The target is an EthD domain-containing protein from the fungal family Aspergillaceae. The site is mostly helical, with hydrophobic side chains from neighbouring strands and further contacts from loops.

Target sequence: MPFKLLLFVSRLPHISPEAFKSQYEEHITLVKRLAGDTFPLLHKRTYLARTTVDIPPEGATSRNANTPATVLMGQQSDYDYDVIAEITFADQEGFAAFRQKVSAPDAPEAAAELHAHEAKFMDAEKFGIVVVGDVLETKR

The binder is a 115-residue nanobody that starts as: QVQLVESGGGLVQAGGSLRLSCAASGFTFGYFGLAWYRQAPGKEREWVAAISDTGGSTKYADSVKGRFTISRDNAKNTVYLQMNSLKPEDTAVYYCYVFLLMGYWGQGTQVTVSA

The two are predicted to dock like this:
């Protein structure tokens, strides 16, 4: 059975949404290079639509006071993350192999390189990971 | 909040032993392997040992094989590093590390091995 995760990733407060997207896409390229054959079967990024405004909308958090999400229903504070990444492995063993490879003894410089890059744009205090249950689709 | 808190460092004579602990919180501990790294003054941080999520697999840098043992207690959310036959070249700040698809480091604990 596939093993799938959702990652909720937020930019550092001083980074623009556009700069964050550029850095995160570069980061995925770095991860793919380091992971080699252990890279997930799918790494899908879904970025929230944000605009730049002079006047913060009601309920905006400090991090997104001038970069609100386009919220059609709900609160601005519910949408402080910038991207949802969907990551798929063939099974839990594939997930373990990926973690081993990018954080592993065989490539100790990889952990340092990943951390140095992450620190430039990702907010470690606003990072979440959840295991996906069933994925069901209905197509027209 | 993810936290990794190292303890057990100190000053020890060559040939001595120390046991480091890393207490982890803020994530589902049993899903993740952890590692120990060390950094001597003026040097890059280097990997020392790693342990799988279940503890069933361990790996060691060549410089510490046979002297250091990594272990974990998943009931206590803690990883250990037993360091025996310590040498002056083992002097460093020792860091606990976990890859939660993002790298997280502890604050480090100083180990000083005198000749």
């Amino acid at each position: 059975m596939p093993f799938k995760l959702l990652l909720f990733v937020s930019r550092l407060p001083h980074i623009s949404p556009e700069a964050f997207k550029s850095q995160y896409e570069e980061h995925i390229t770095l991860v793919k290079r380091l992971a080699g054959d252990t890279f997930p079967l799918l790494h899908k990024r879904t970025y929230l639509a944000r605009t730049t405004v002079d006047i913060p909308p009601e309920g905006a958090t400090s991090r997104n006071a001038n970069t609100p999400a386009t919220v059609l229903m709900g609160q601005q504070s519910d949408y402080d993350y910038d991207v949802i990444a969907e990551i798929t492995f063939a099974d839990q063993e594939g997930f373990a192999a990926f973690r081993q490879k990018v954080s592993a003894p065989d490539a100790p410089e990889a952990a340092a390189e990943l951390h140095a890059h992450e620190a430039k744009f990702m907010d470690a205090e606003k990072f979440g990971i959840v295991v996906v249950g069933d994925v069901l689709e209905t197509k027209r | 909040q993810v936290q990794l808190v190292e303890s057990g460092g100190g000053l020890v004579q060559a040939g001595g032993s120390l046991r480091l602990s890393c207490a982890a919180s803020g994530f589902t501990f049993g899903y993740f392997g952890l590692a120990w790294y060390r950094q001597a003054p003026g040097k890059e941080r280097e990997w020392v040992a790693a342990i799988s999520d279940t503890g069933g697999s361990t790996k060691y840098a060549d410089s510490v094989k046979g002297r250091f043992t990594i272990s974990r207690d998943n009931a206590k959310n803690t990883v250990y590093l037993q360091m025996n036959s310590l040498k002056p070249e083992d002097t460093a700040v020792y860091y606990c590390y976990v890859f939660l698809l993002m790298g997280y480091w502890g604050q480090g604990t100083q180990v000083t091995v005198s000749a």

All structures and outcomes here are computed predictions, untested by experiment. Numbering runs sequentially along each chain and follows no antibody scheme.

At the start, CDR3 makes most of the contacts. Its Phe99, Leu101 and Met102 cover hydrophobic target residues, while Gly103 and Tyr104 hydrogen-bond to the target's Glu118 and Ala124. CDR1 lies against target Arg99.

The first variant, Y97A with L100I, is predicted to bind far less strongly than the starting design, which stays as the template. Binder Tyr97 rests on target Ser103 and Ala111, whereas Leu100 only grazes target Phe127 and Ile129. The variant cannot be placed reliably, so there are no new contacts to read. Losing the aromatic ring may be the cost, but the two mutations are not separated.

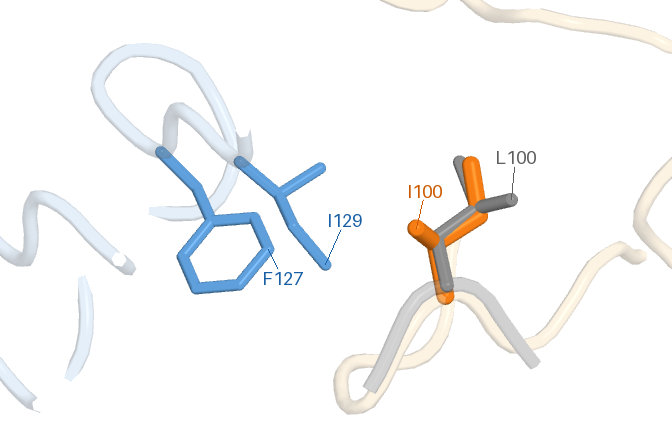
L100I near target Phe127 and Ile129, with the old side chain gray, the new one orange and target residues blue. Dashes in these pictures mark polar contacts in a single prediction; the text goes by what most predictions agree on, which may be fewer bonds.

Should Y31W and G103Y be adopted, the target is expected to be held more tightly. Trp31 keeps the old contacts with target Phe3 and Arg99 and also reaches Gln92. Tyr103 retains its backbone bond to target Glu118, lies along Ala111, Leu114 and His115, and hydrogen-bonds to the Val102 backbone. Both rings plausibly bury more surface, and both enter the template.

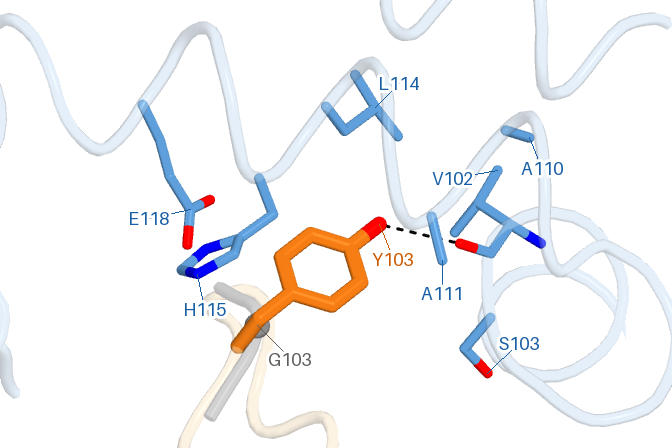
G103Y among target Val102, Ala111, Leu114, His115 and Glu118.

With K59N and L101V, the modelled binder grips the target much worse. Asn59 lacks the charge that lets lysine pair with target Asp106. The shorter Val101 still meets target Leu7 and Phe127 but no longer Phe95, Phe98 or Ile129. Either change could be responsible, and neither is kept.

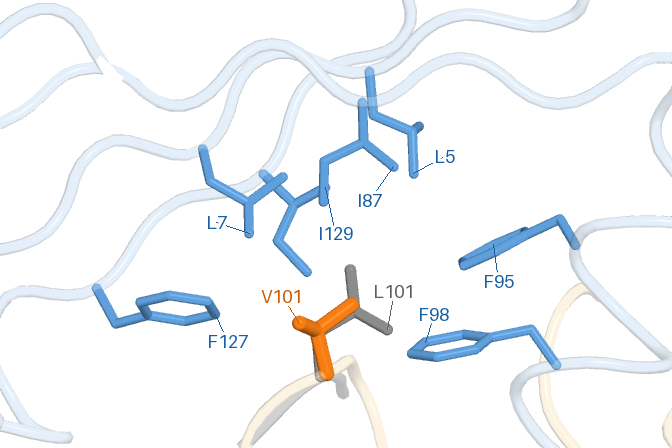
L101V with target Leu7, Phe95, Phe98, Phe127 and Ile129.

F32M with A50Y is a predicted loss for binding. Met32 gives up the ring's packing against target Phe95 and Arg99. Tyr50 trades target Pro105 for Gln100, Ser103 and Ala104, while binder Tyr37 and Lys59 lose contacts along that stretch, perhaps through crowding. The template stands.

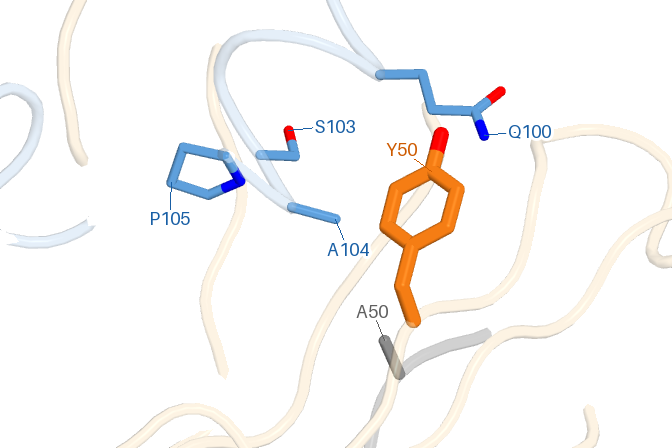
A50Y beside target Gln100, Ser103, Ala104 and Pro105.

With G33D, predicted binding improves. Glycine hardly reaches target Arg99, but aspartate forms a salt bridge to it, and binder Asp53 gains one too. This mutation comes alone and earns the credit, probably because two carboxylates complement the arginine's positive charge. Asp33 is carried forward.

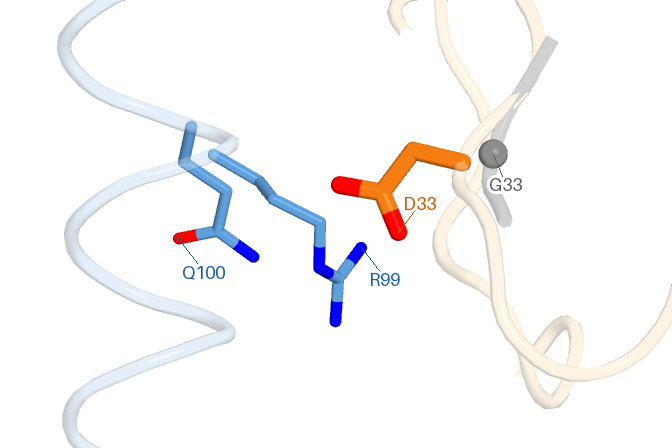
G33D beside target Arg99 and Gln100.

The computed effect of F99M with Y103R is a large drop in target engagement. Met99 loses the ring's contact with target Arg99, and the salt bridge from binder Asp53 goes too. Arg103 still meets target Ala111 and His115 but gives up the hydrogen bonds to Val102 and Glu118, forming no salt bridge in return. Both mutations are dropped.

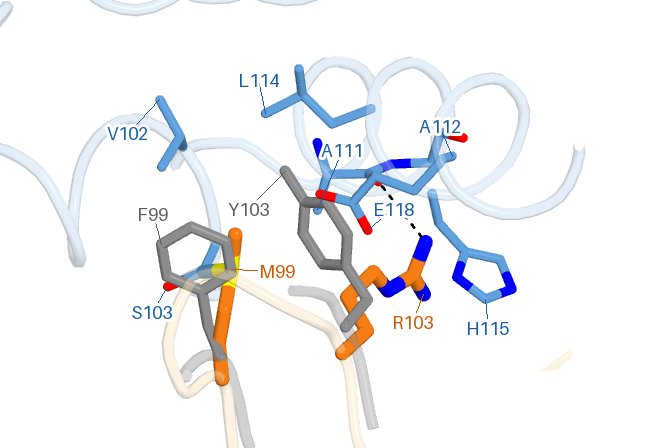
Y103R and F99M with target Val102, Ser103, Ala111, His115 and Glu118.

The Y103W and Y104L variant is predicted to bind far less strongly than the template and is set aside. Trp103 keeps much of the helix packing and the backbone bond to target Glu118, but not the bond to Val102. Leu104 has no hydroxyl to offer, and both the hydrogen bond and the close packing with target Ala124 disappear. The lost polar contacts may explain the drop.

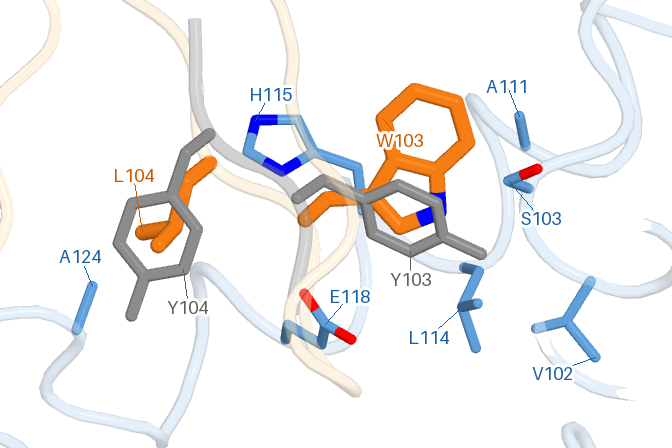
Y103W and Y104L with target Val102, His115, Glu118 and Ala124.

Should F99W and M102I be adopted, a tighter hold on the target is predicted. The larger Trp99 adds packing against target Phe98 and Leu114, and its indole donates a hydrogen bond to Glu118, which a phenyl ring cannot do. Ile102 preserves the hydrophobic contacts with target Met122, Ala124 and Phe127. Binder Tyr97 also gains a hydrogen bond to target His115. The pair joins the template.

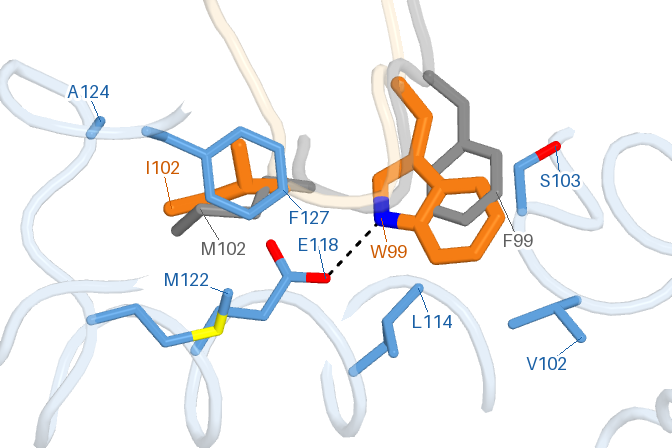
F99W and M102I with target Val102, Leu114, Glu118, Met122 and Phe127.

With Y97G and Y104N, the binder is expected to grip the target worse. Gly97 has no side chain to engage target His115, and Asn104, although polar, seems too short to bond to the target's Ala124 backbone. Two contact points go together, so their shares are unknown. The template keeps both tyrosines.

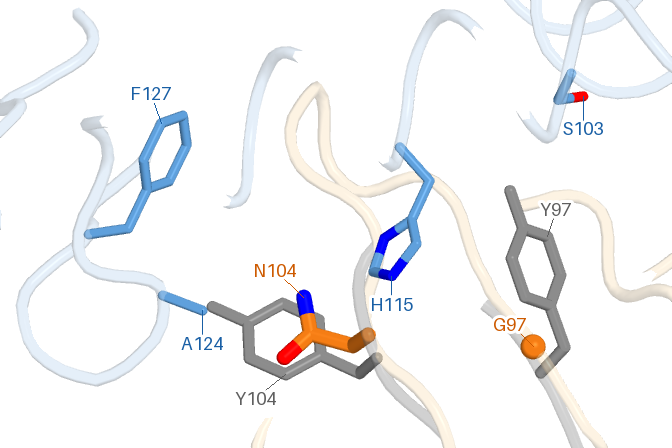
Y104N and Y97G with target Ser103, His115, Ala124 and Phe127.

L100Y with L101G is a large computed loss for binding. Tyr100 takes over target Phe95 and Phe98 from the removed Leu101 side chain and also reaches target Leu5 and Ile129. Meanwhile, binder Trp31 and Phe32 lose contacts with target Arg99, and Tyr97 loses its bond to target His115. The new ring may fit only by disturbing the rest of the interface. Neither mutation is retained.

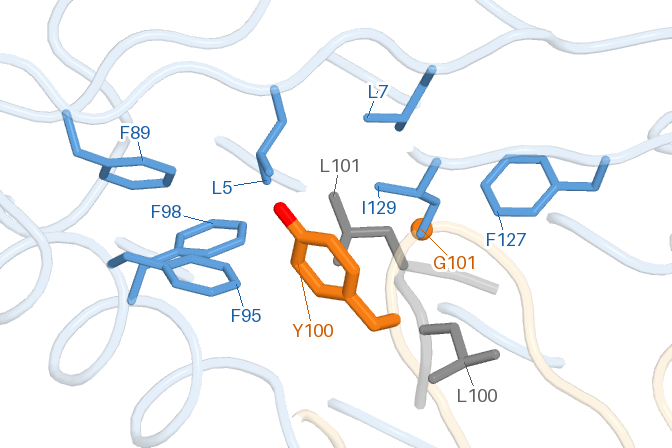
L101G and L100Y with target Leu5, Leu7, Phe95, Phe98 and Ile129.

With L101G and I102L, predicted binding holds roughly steady. Gly101 exchanges packing on target Leu7, Phe95 and Phe98 for a backbone hydrogen bond to His27, and Leu102 covers the same patch as isoleucine. Binder Leu101 thus looks dispensable, which shifts suspicion for the previous loss toward L100Y. The template is unchanged.

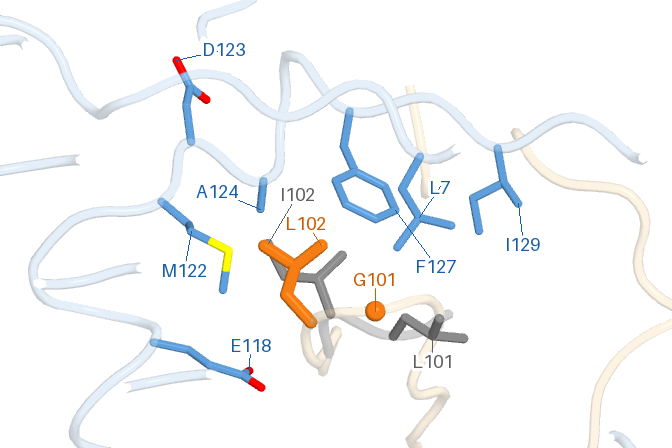
L101G and I102L with target Leu7, Met122, Ala124 and Phe127.

For K59R with Y104D, modelled target engagement is sharply reduced relative to the template. Arg59 preserves the salt bridge to target Asp106 and adds contact with Pro105, whereas Asp104 loses target Ala124 and finds no lasting partner. Removing the tyrosine is the likelier cause, and the pair is discarded.

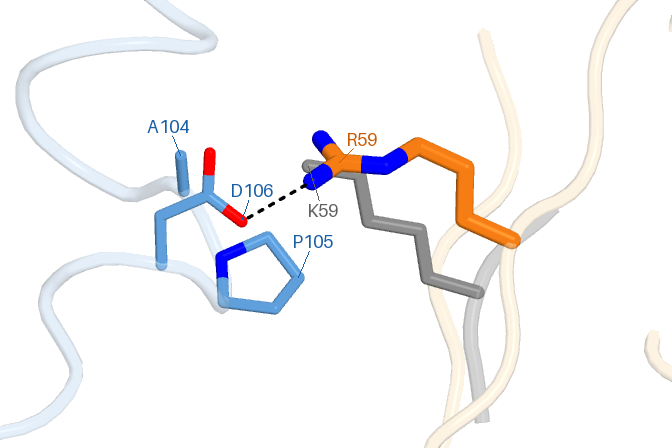
K59R beside target Ala104, Pro105 and Asp106.

The L100Y and Y104L variant is computed to bind much less strongly than the template. Tyr100 settles against target Phe95 and Arg99, while Leu104 lets go of target Ala124. The nanobody shifts on the site, and its Trp31 and Phe32 again lose contacts with target Arg99, as in the other L100Y variant. Neither mutation goes forward.

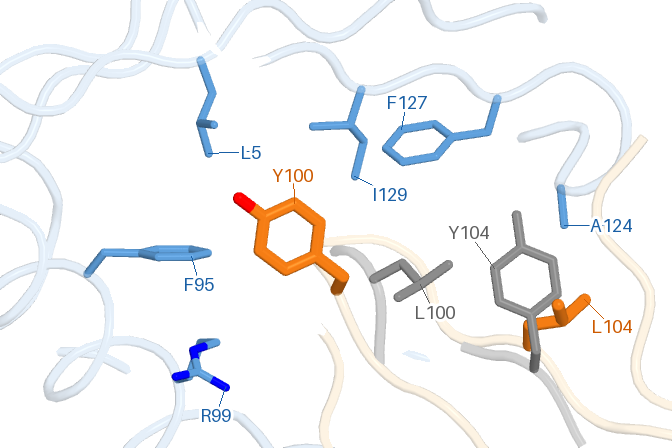
L100Y and Y104L with target Phe95, Arg99, Ala124 and Phe127.

Should S57I be adopted, the target is expected to be held about equally tightly. Neither side chain makes a persistent contact here. The salt bridge from binder Lys59 to target Asp106 disappears at no evident cost, suggesting that it contributes little. The template keeps Ser57.

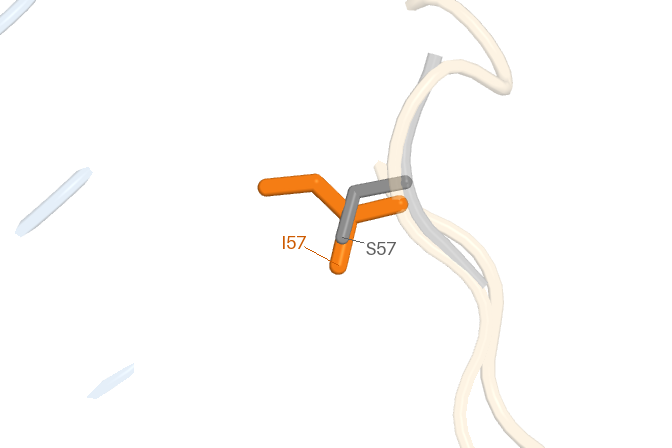
S57I, with no target residue near enough to be drawn.

With D33T and Y104L, the predicted grip on the target is far worse. Neutral Thr33 cannot form the salt bridge to target Arg99, and Leu104 only brushes target Ala124. New packing elsewhere, on target Phe95, Pro105 and Pro108, apparently does not compensate. The template stands.

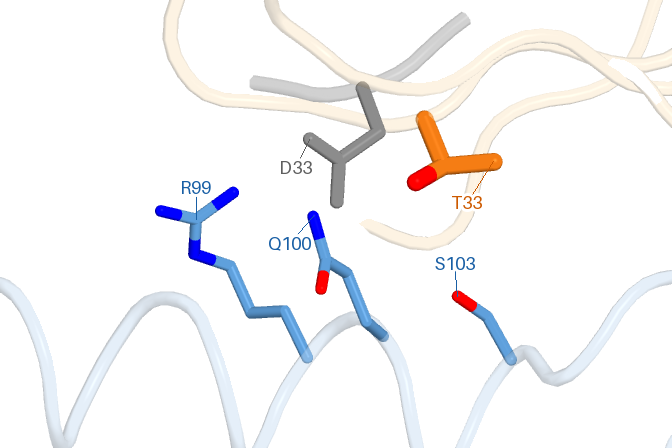
D33T beside target Arg99, Gln100 and Ser103.

L101G with Y103S is a predicted gain for binding. Ser103 gives up the ring's packing but keeps the backbone bond to target Glu118 and adds another through its hydroxyl. Gly101 loses the leucine's hydrophobic contacts, while binder Tyr37 gains target His115 and binder Trp47 bonds to the backbone of the target's own Ser103. A slimmer CDR3 may let the framework sit better, although neither mutation is isolated. Both are kept.

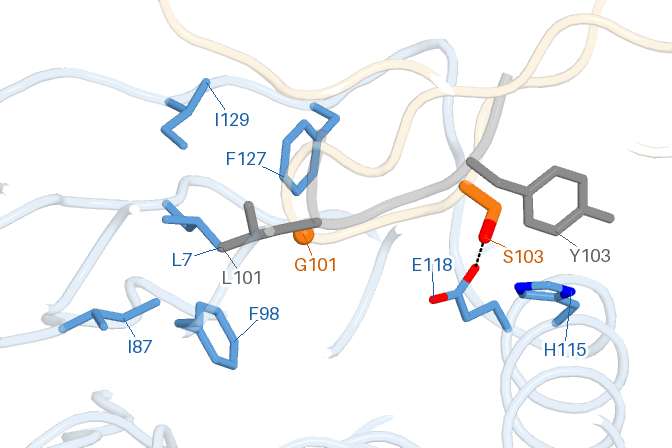
L101G and Y103S with target Leu7, Phe98, His115, Glu118 and Phe127.

This variant is the best overall and is predicted to bind far better than the start. It carries Y31W, G33D, F99W, L101G, M102I and G103S.

Final sequence: QVQLVESGGGLVQAGGSLRLSCAASGFTFGWFDLAWYRQAPGKEREWVAAISDTGGSTKYADSVKGRFTISRDNAKNTVYLQMNSLKPEDTAVYYCYVWLGISYWGQGTQVTVSA

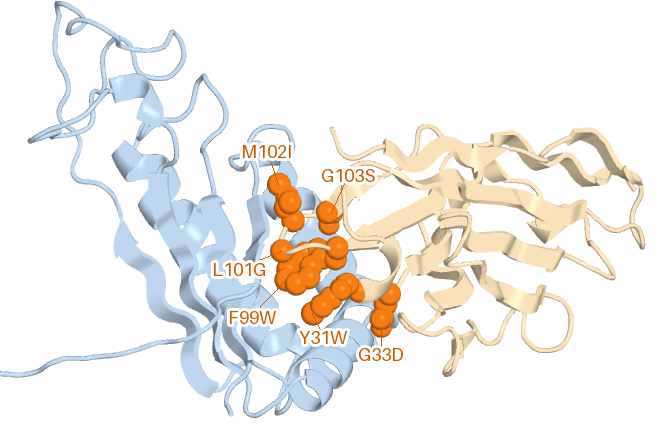
The whole final complex, with the target pale blue, the binder pale orange and side chains that differ from the start as orange spheres.

The predictions favor a binder that pairs hydrophobic packing with specific polar partners. The clearest preference is for aspartate at binder position 33, joining Asp53 around target Arg99. The others rest on paired mutations. In the binder, they point to tryptophan at 31 against target Phe3, and tryptophan at 99 to cover target Phe98, Val102 and Leu114 while bonding to Glu118. Position 102 suits an aliphatic side chain against target Met122, Ala124 and Phe127. Position 103 does best as a serine bonded to target Glu118, with glycine at 101. Binder Tyr97 and Tyr104 appear worth preserving for their hydrogen bonds to target His115 and Ala124, since every variant that replaces either fares worse.

The predictions also argue against tyrosine at binder position 100 and, more tentatively, against methionine at 99 and arginine or tryptophan at 103. Extra bulk seems to help only where it leaves the polar contacts with target Arg99, His115, Glu118 and Ala124 intact.